# A minibinder against lipid-A-disaccharide synthase

The target is lipid-A-disaccharide synthase from Planctomycetota.

Target sequence: MSTGKTKRVFVSANDPSADVHCGGLISALKRAGAPIEFVGIGGPKMAAAGCEVIEHTVGRAVMTHSAVAHIGYFYGLVRRIRRYLREHPVDLMIVCDSPSFNFHVARAAKVAGVKTLFYVAPQLWAWGGWRIRKLRRLCDKLCCILPFEEKWFTERGVDATFVGNPLLDKLPADLTGFRKGYSGFDPGRAKIGLMPGSRLGEIHSLWKPMQEIAVQLKGKYKDASFTTVAVNDERRQLLERTQIPGFECRYSIDTVRDTAATVDFSIVASGSATLEVASSGCPMVILYQTNRFLWQLIGRWLVHAKFFTLVNLLADRELVPEFMPYFTSVEPIIQRVDAYLQDGGLLSRISNEMIDMVEPLTRKKAGEETARIVLEMLR

Starting binder sequence: MDEDDEEELLSAFLSLVRRLRKKGKSNNEKSRDAIRFLLFSYIRYQQTGDPVEFAMNLFEVKDDFD

The two are predicted to dock like this:
């Protein structure tokens, strides 16, 4: 029945998580059966989903000797995208996250008369709010991954829709089985997850404090066990060779979420991992370490809003303890973890509250909802 | 990232913050918001060790406030 003209969609992803999200979106569009040709910049997940990846921006580990060369590379890439848009008809531009780069891509699309969908809204409600004017000019449709973002952006003149959170797309609709029970819980045999983060800066700032916490907890909880998540084998080797005396753990290359599902409590670096841990119903404390003197000198004078982790922001209260923007010693952290481990009723309640917070986010599948919007824009 | 690249990024960051502070003295909310953005961006860079996001954020602010 279709008159059969194949649409061309350009997809711009610039980091591994965007590559995964865009790969999922492309797969959803192909399942819908629309005649769409995908071209873009990104990585192996987009390529596997059937996108013609003209530049592999994801996983470019040996790209440069300097940060300036990185910036030159990205501006050159914008020029290549501009040329592509002049030489080939494109019916829709999709950009995913990475707003500082992707505003340039969106501008190139606008100059070429191509509409742009922003997949994963920039967090202008937290920082960089003056950029709302830029977003209004460049964004034809914004797909938000946090429920409160839809209202926030709509009130500011952006056509925004909450599509769900792509980190949670694989979760079932019924999360009851993820609620952890602590009946008969023995803190002396507690299973504790350690999640120092995937980035070198996170590991350098948090791995030693996490080990110190574990050593002291082991001294008190004689049969406690520790499982540390490493994002890949290279990171596992780094963590292993930087162990402190007296620290022992099992290493897992499984996902943060899979490990959190198997333990009783977790100590987690701030970031997207906190939502993954919450989605498993695992109680946690969240650590974040920045330069204390820089924060006191500059940050507190100019910062209006509190730091919030995503979990506490979604809960609209302190659901889990945050030790941020820095901590001066591990002792308060140990005391707080100790208090949780000695209270199975509290652990069970927090697990239930985490699942209650996550469940509304799973009612939409972000890839499928965004695909529906893309198809509407292509008509 | 080597030491020379980090020094270059820090120098650009400090220079831009100083320029924005001069504009902020005139009660310019946009300039103060930009300083807040740069400070959060620098803090994230210290946590992640990823210079690319930080550099792109510096250039976005520079482009917007030129």

All structures and binding outcomes here are predictions from a modelled interface, not measurements.

## The second and third helices

Introducing Ala34→Trp + Gln46→Ile + Asp64→Tyr into the starting binder is predicted to lower binding. On the binder's second helix, Trp34 meets target Trp130 as alanine does, and Ile46 gains contact with target Tyr288. On the third helix, Tyr64 gives up aspartate's hydrogen bond to target Trp130 and salt bridge to target Lys134. That loss is a plausible cause, but the edits come together and the whole pose shifts. The starting design remains the template, the best design so far, on which each variant is built.

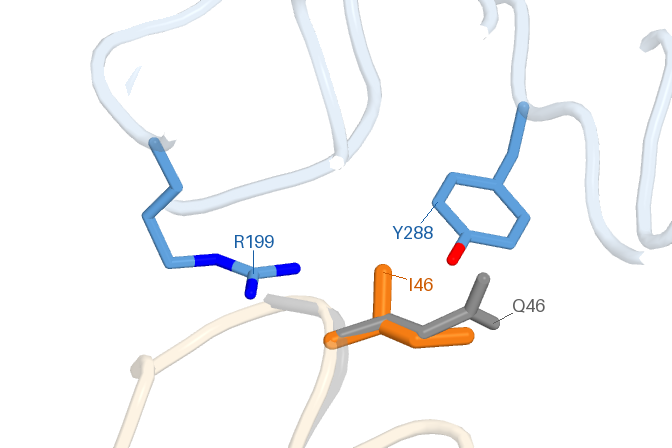
Gln46→Ile near target Arg199 and Tyr288, with the old binder laid onto the new pose, the old side chain gray, the new one orange and target residues blue. Each close-up shows one of several predicted models, with close polar atoms joined by dashes; a bond that most other predictions lack is treated as absent in the text.

In the predictions, Met1→Ser + Asp63→Glu appears to boost binding. The binder's first residue only grazes the target in either form. Glu63, one methylene longer than aspartate, turns a marginal contact with target Tyr75 into a hydrogen bond, so added reach is the likelier explanation. Both edits enter the template.

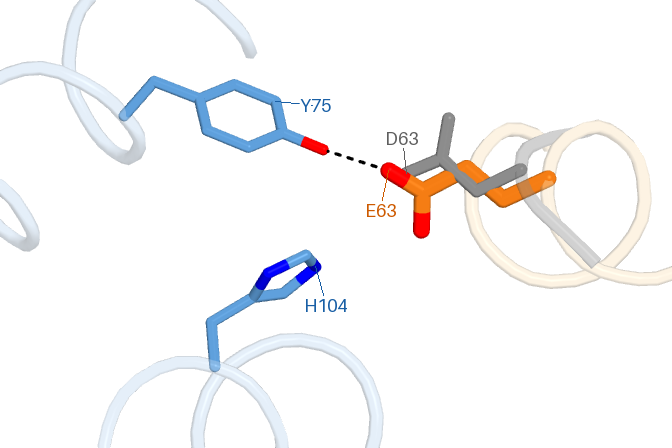
Asp63→Glu beside target Tyr75 and His104.

## The amino terminus and the middle of the second helix

Due to Asp5→Leu + Leu39→Trp + Ile43→Met, the modelled interaction is reinforced. On the binder's first helix, Asp5 rests against target His65 alone, whereas leucine also covers Ser66, Ala67 and His70. Binder Trp39 keeps target Trp295 and trades Leu302 for Thr290, Leu294 and Ile298, a largely nonpolar surface suited to a broad ring. Binder Met43 retains only target Tyr288 among isoleucine's partners. Wider packing at positions 5 and 39 may explain the gain, along with new hydrogen bonds from binder Arg21 and Gln46. All three edits are carried forward.

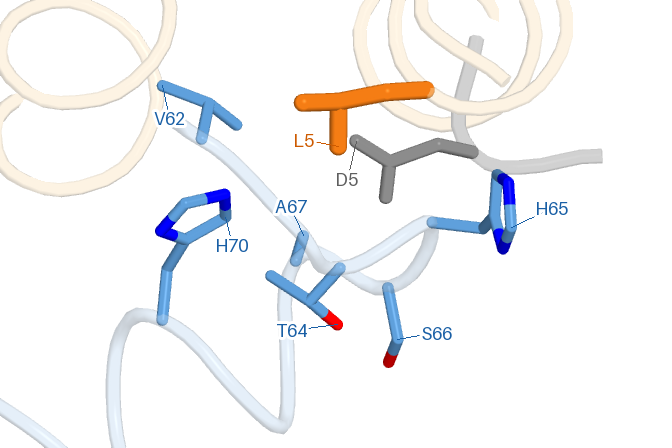
Asp5→Leu beside target His65, Ser66, Ala67 and His70.

When it comes to Phe13→Met + Phe40→Tyr, predicted binding stays about where it was. Binder Met13 loosens phenylalanine's contact with target Ile298, although binder Leu14 now reaches that residue. Binder Tyr40 keeps an aromatic ring against target Trp127 and adds Val303. Gains and losses may cancel, and the template is unchanged.

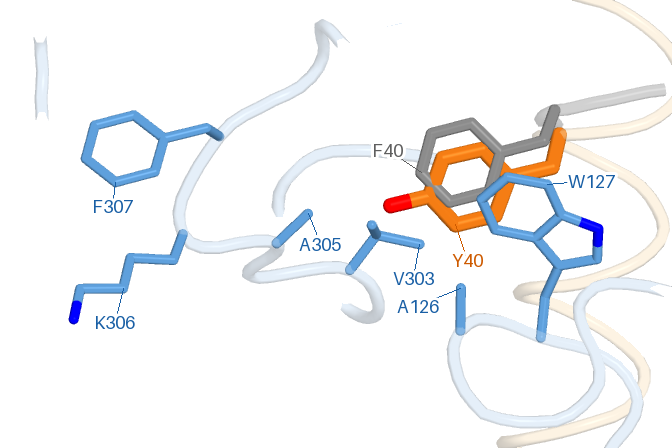
Phe40→Tyr among target Trp127, Val303 and Phe307.

## Charged contacts along the third helix

Introducing Phe40→Ala + Glu60→Arg is expected to lower binding sharply. This variant cannot be placed reliably on the target, so only the old contacts offer clues. Binder Glu60 hydrogen-bonds to target Ser100 and forms salt bridges with Arg131 and Lys134, positive residues that would probably repel arginine. Alanine at binder position 40 also removes the ring lying against target Trp127. Either loss could matter, and neither edit is kept.

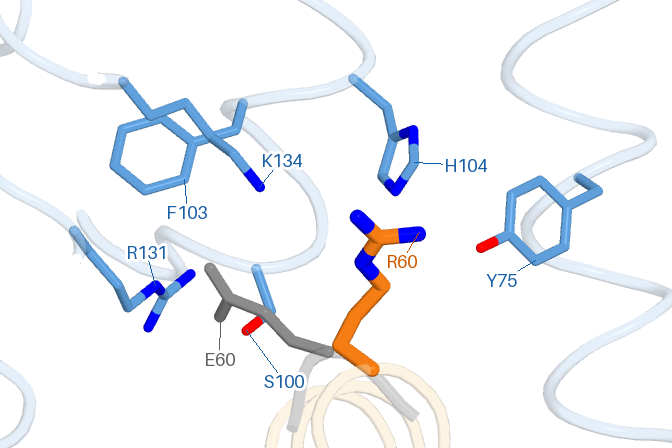
Glu60→Arg with target Ser100, Arg131 and Lys134.

As computed, Glu53→Arg + Phe59→Gln appears to strengthen binding. Binder Glu53 has no lasting partner, whereas arginine forms salt bridges with target Asp15 and Asp97. Binder Gln59 lies against target Ile71 and Tyr75, as phenylalanine does. Matching the target's acidic pair with a positive charge is the likely benefit, although neither edit is tested alone. Both join the template.

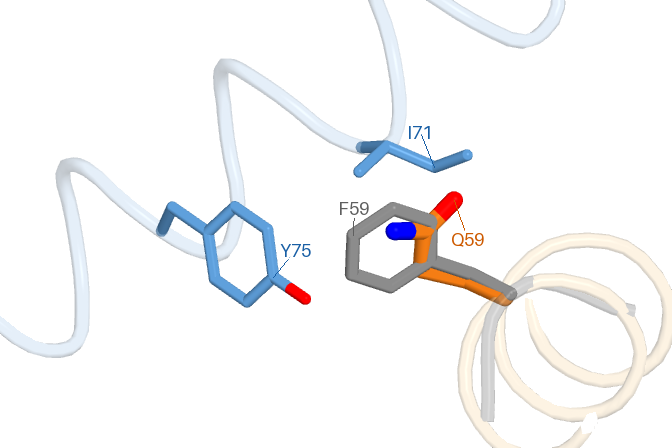
Phe59→Gln against target Ile71 and Tyr75.

## The first helix and the turns between helices

With Arg19→Lys + Arg21→Ser + Lys25→Asp, the predicted interaction is essentially undisturbed. Binder positions 19 and 25 have no stable contact before or after. Ser21 gives up arginine's hydrogen bond to the backbone of target Leu297 and its packing against Leu297 and Trp301. It also removes a positive charge near target Arg300, which may compensate. The template stands.

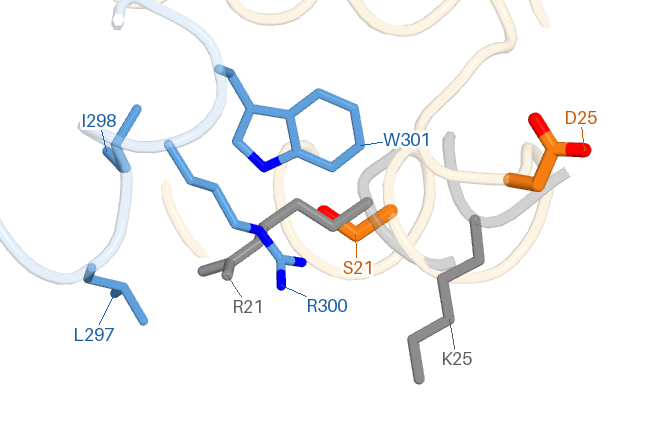
Arg21→Ser + Lys25→Asp, shown with target Leu297, Arg300 and Trp301.

As for Asp2→Glu + Asp50→Asn, modelled binding gets worse. Binder position 2 stays free of the target, and loop position 50 only skims target Asp15, plus Ala61 as asparagine. These contacts do not explain the decline. Elsewhere, binder Leu5 loses its hold on target Ser66, Ala67 and His70, a possible indirect cause. The edits are dropped.

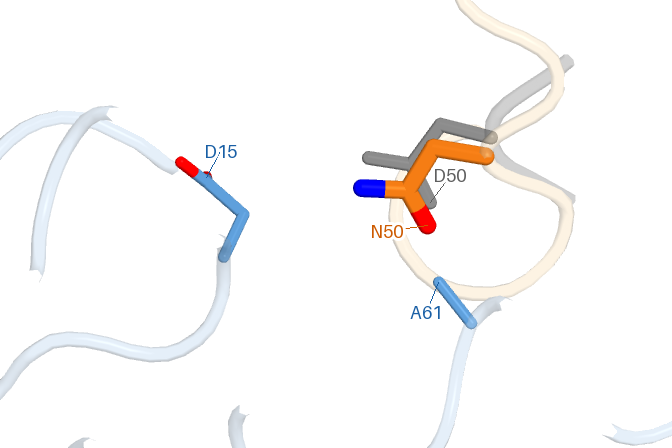
Asp50→Asn near target Asp15 and Ala61.

Introducing Phe13→Met + Lys25→Asp + Asp50→Asn is predicted to leave binding roughly intact. Binder Met13 loses the contact with target Ile298, while binder Asp25 has no partner and Asn50 remains peripheral. The ring at position 13 seems dispensable in this setting, but the template is retained.

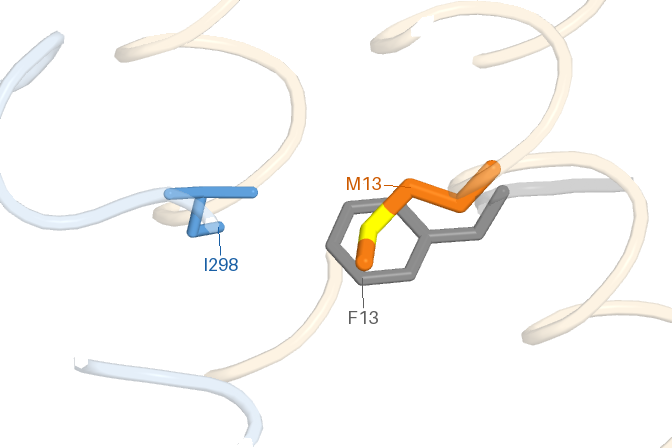
Phe13→Met beside target Ile298.

By prediction, Gly24→Ala + Glu29→Lys appears to be neutral. Binder position 24 brushes target Trp301 with or without a methyl group, and position 29 finds no steady partner with either charge. Binder Gln46 loses a backbone hydrogen bond with target Arg199 at no evident cost. Neither edit is adopted.

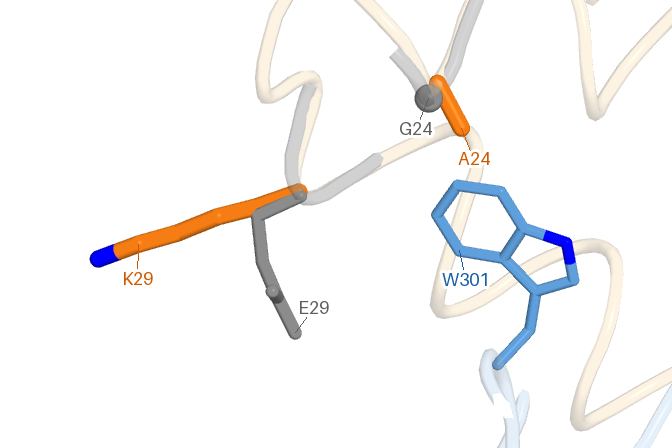
Gly24→Ala + Glu29→Lys, shown with target Trp301.

Due to Phe13→Met + Asp50→Asn, the computed interaction is undermined. Local contacts hardly change: binder Met13 still meets target Ile298, and binder Asn50 grazes target Asp15. The same pair is neutral alongside Lys25→Asp, a difference that the edited residues' contacts do not explain. As in the other weakened Asn50 variant, however, binder Leu5 slips off target Ser66 and His70, which suggests that this packing matters. The template stays.

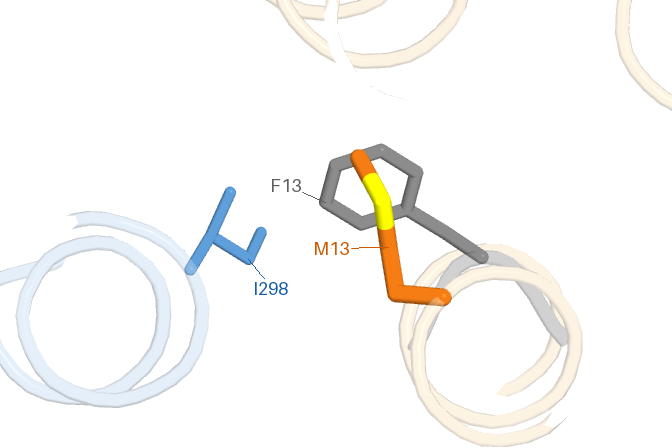
Phe13→Met near target Ile298, with the old binder laid onto the new pose.

## The surfaces around target Trp301 and Trp130

When it comes to Phe13→Glu + Ile35→Val, expected binding holds about level. Binder Glu13 gives up target Ile298, an unsurprising change for a charge beside a nonpolar side chain. Binder Val35 keeps target Trp301 and picks up Ile298, perhaps making up the difference. The variant is set aside.

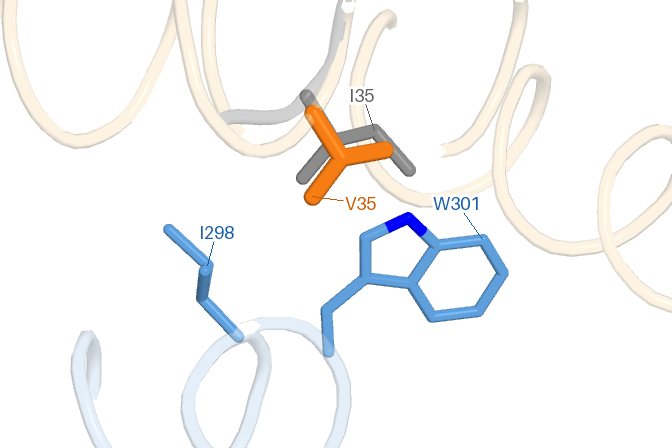
Ile35→Val beside target Ile298 and Trp301.

Introducing Arg21→Ser + Gly24→Ala + Lys30→Asp leaves predicted binding much the same. Binder Asp30 stays against target Trp130 and adds a salt bridge to Arg133. Binder Ser21 again forfeits the hydrogen bond to target Leu297 and, like Ala24, only skims target Trp301. The new charge pair may merely offset contacts lost here and on the first helix's other end. The template is unchanged.

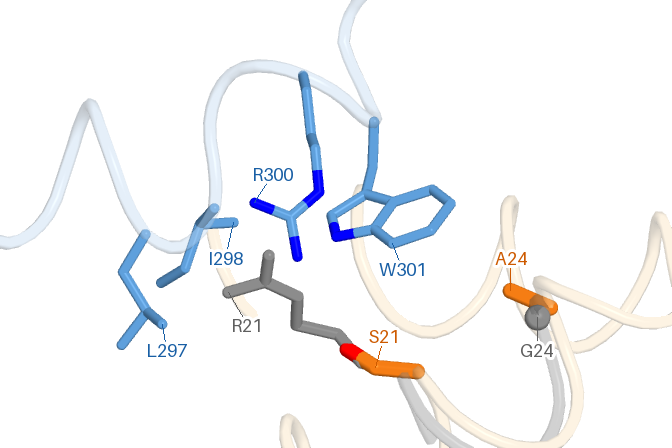
Arg21→Ser + Gly24→Ala near target Leu297, Arg300 and Trp301.

In the model, Gly24→Ala + Trp39→Phe appears to make little difference. The smaller ring at binder position 39 keeps target Trp295, Ile298 and Leu302 but releases Thr290 and Leu294, while binder Ala24 now settles against target Trp301. Phenylalanine seems to cover enough of this nonpolar patch, though the template keeps tryptophan and glycine.

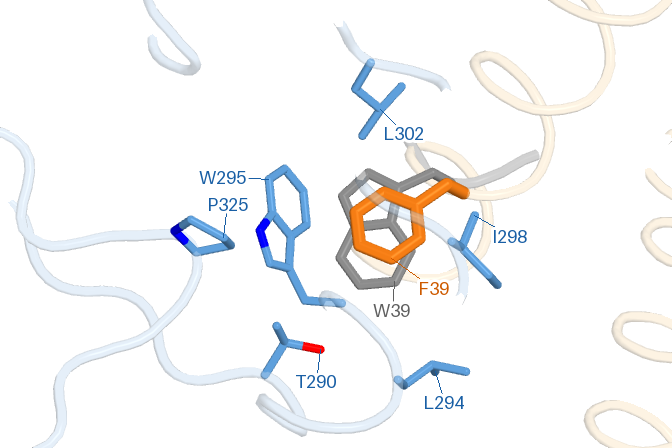
Trp39→Phe among target Thr290, Leu294, Trp295, Ile298 and Leu302.

With Lys30→Asp + Trp39→Phe + Phe40→Tyr, the modelled interaction is largely undisturbed. Binder Asp30 again pairs with target Arg133, binder Phe39 holds only target Trp295 and Ile298, and binder Tyr40 keeps target Trp127 while losing Phe308. Aromatic packing survives at both ring positions, which may be why so little changes. These edits are not carried forward.

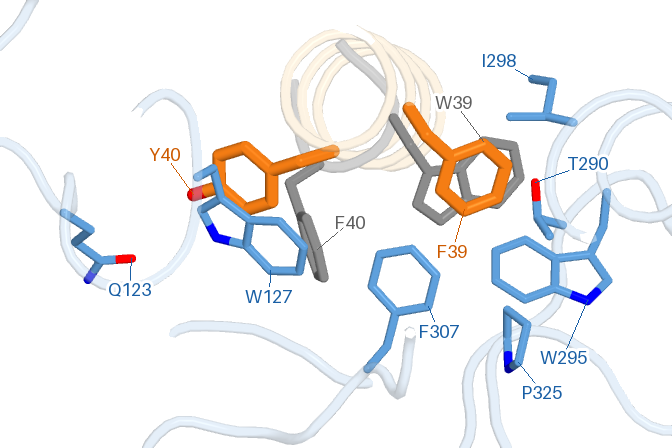
Trp39→Phe + Phe40→Tyr with target Trp127, Trp295 and Ile298.

## The whole interface

The best design is the last template, predicted to bind far better than the start, with a confidently modelled interface. It carries Met1→Ser + Asp5→Leu + Leu39→Trp + Ile43→Met + Glu53→Arg + Phe59→Gln + Asp63→Glu.

Final binder sequence: SDEDLEEELLSAFLSLVRRLRKKGKSNNEKSRDAIRFLWFSYMRYQQTGDPVRFAMNLQEVKEDFD

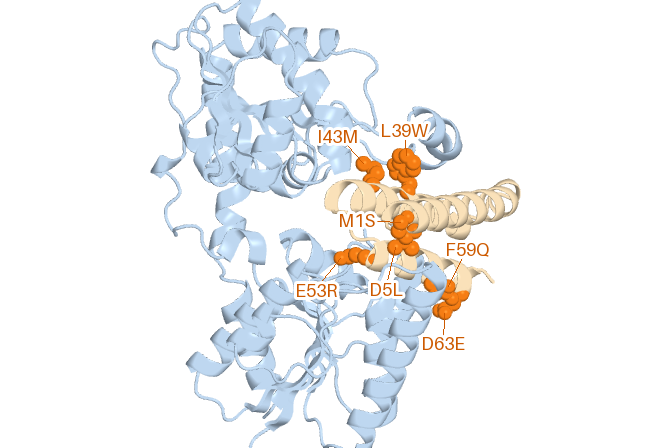
The final complex, with the target pale blue, the binder pale orange and side chains that differ from the start as orange spheres.

The predictions favor a third helix whose polar groups complement the target's. That means arginine at binder position 53 for target Asp15 and Asp97, an acid at 60 for target Arg131 and Lys134, another at 64 for target Lys134 and Trp130, and glutamate at 63 to reach target Tyr75. They also favor nonpolar packing from the other helices: leucine at binder position 5 against target Ser66, Ala67 and His70, tryptophan or phenylalanine at 39 against target Trp295 and Ile298, and phenylalanine or tyrosine at 40 against target Trp127. Because the edits come in groups, each preference is an inference.

Changes at binder positions 19, 21, 24, 25, 29, 30 and 35 appear tolerated but bring no predicted gain, while Met13 and Asn50 occur in both neutral and weaker variants. The predictions argue against combinations that remove the acid at 64 or unseat Leu5, and most strongly against reversing the charge at 60 while stripping the ring from 40.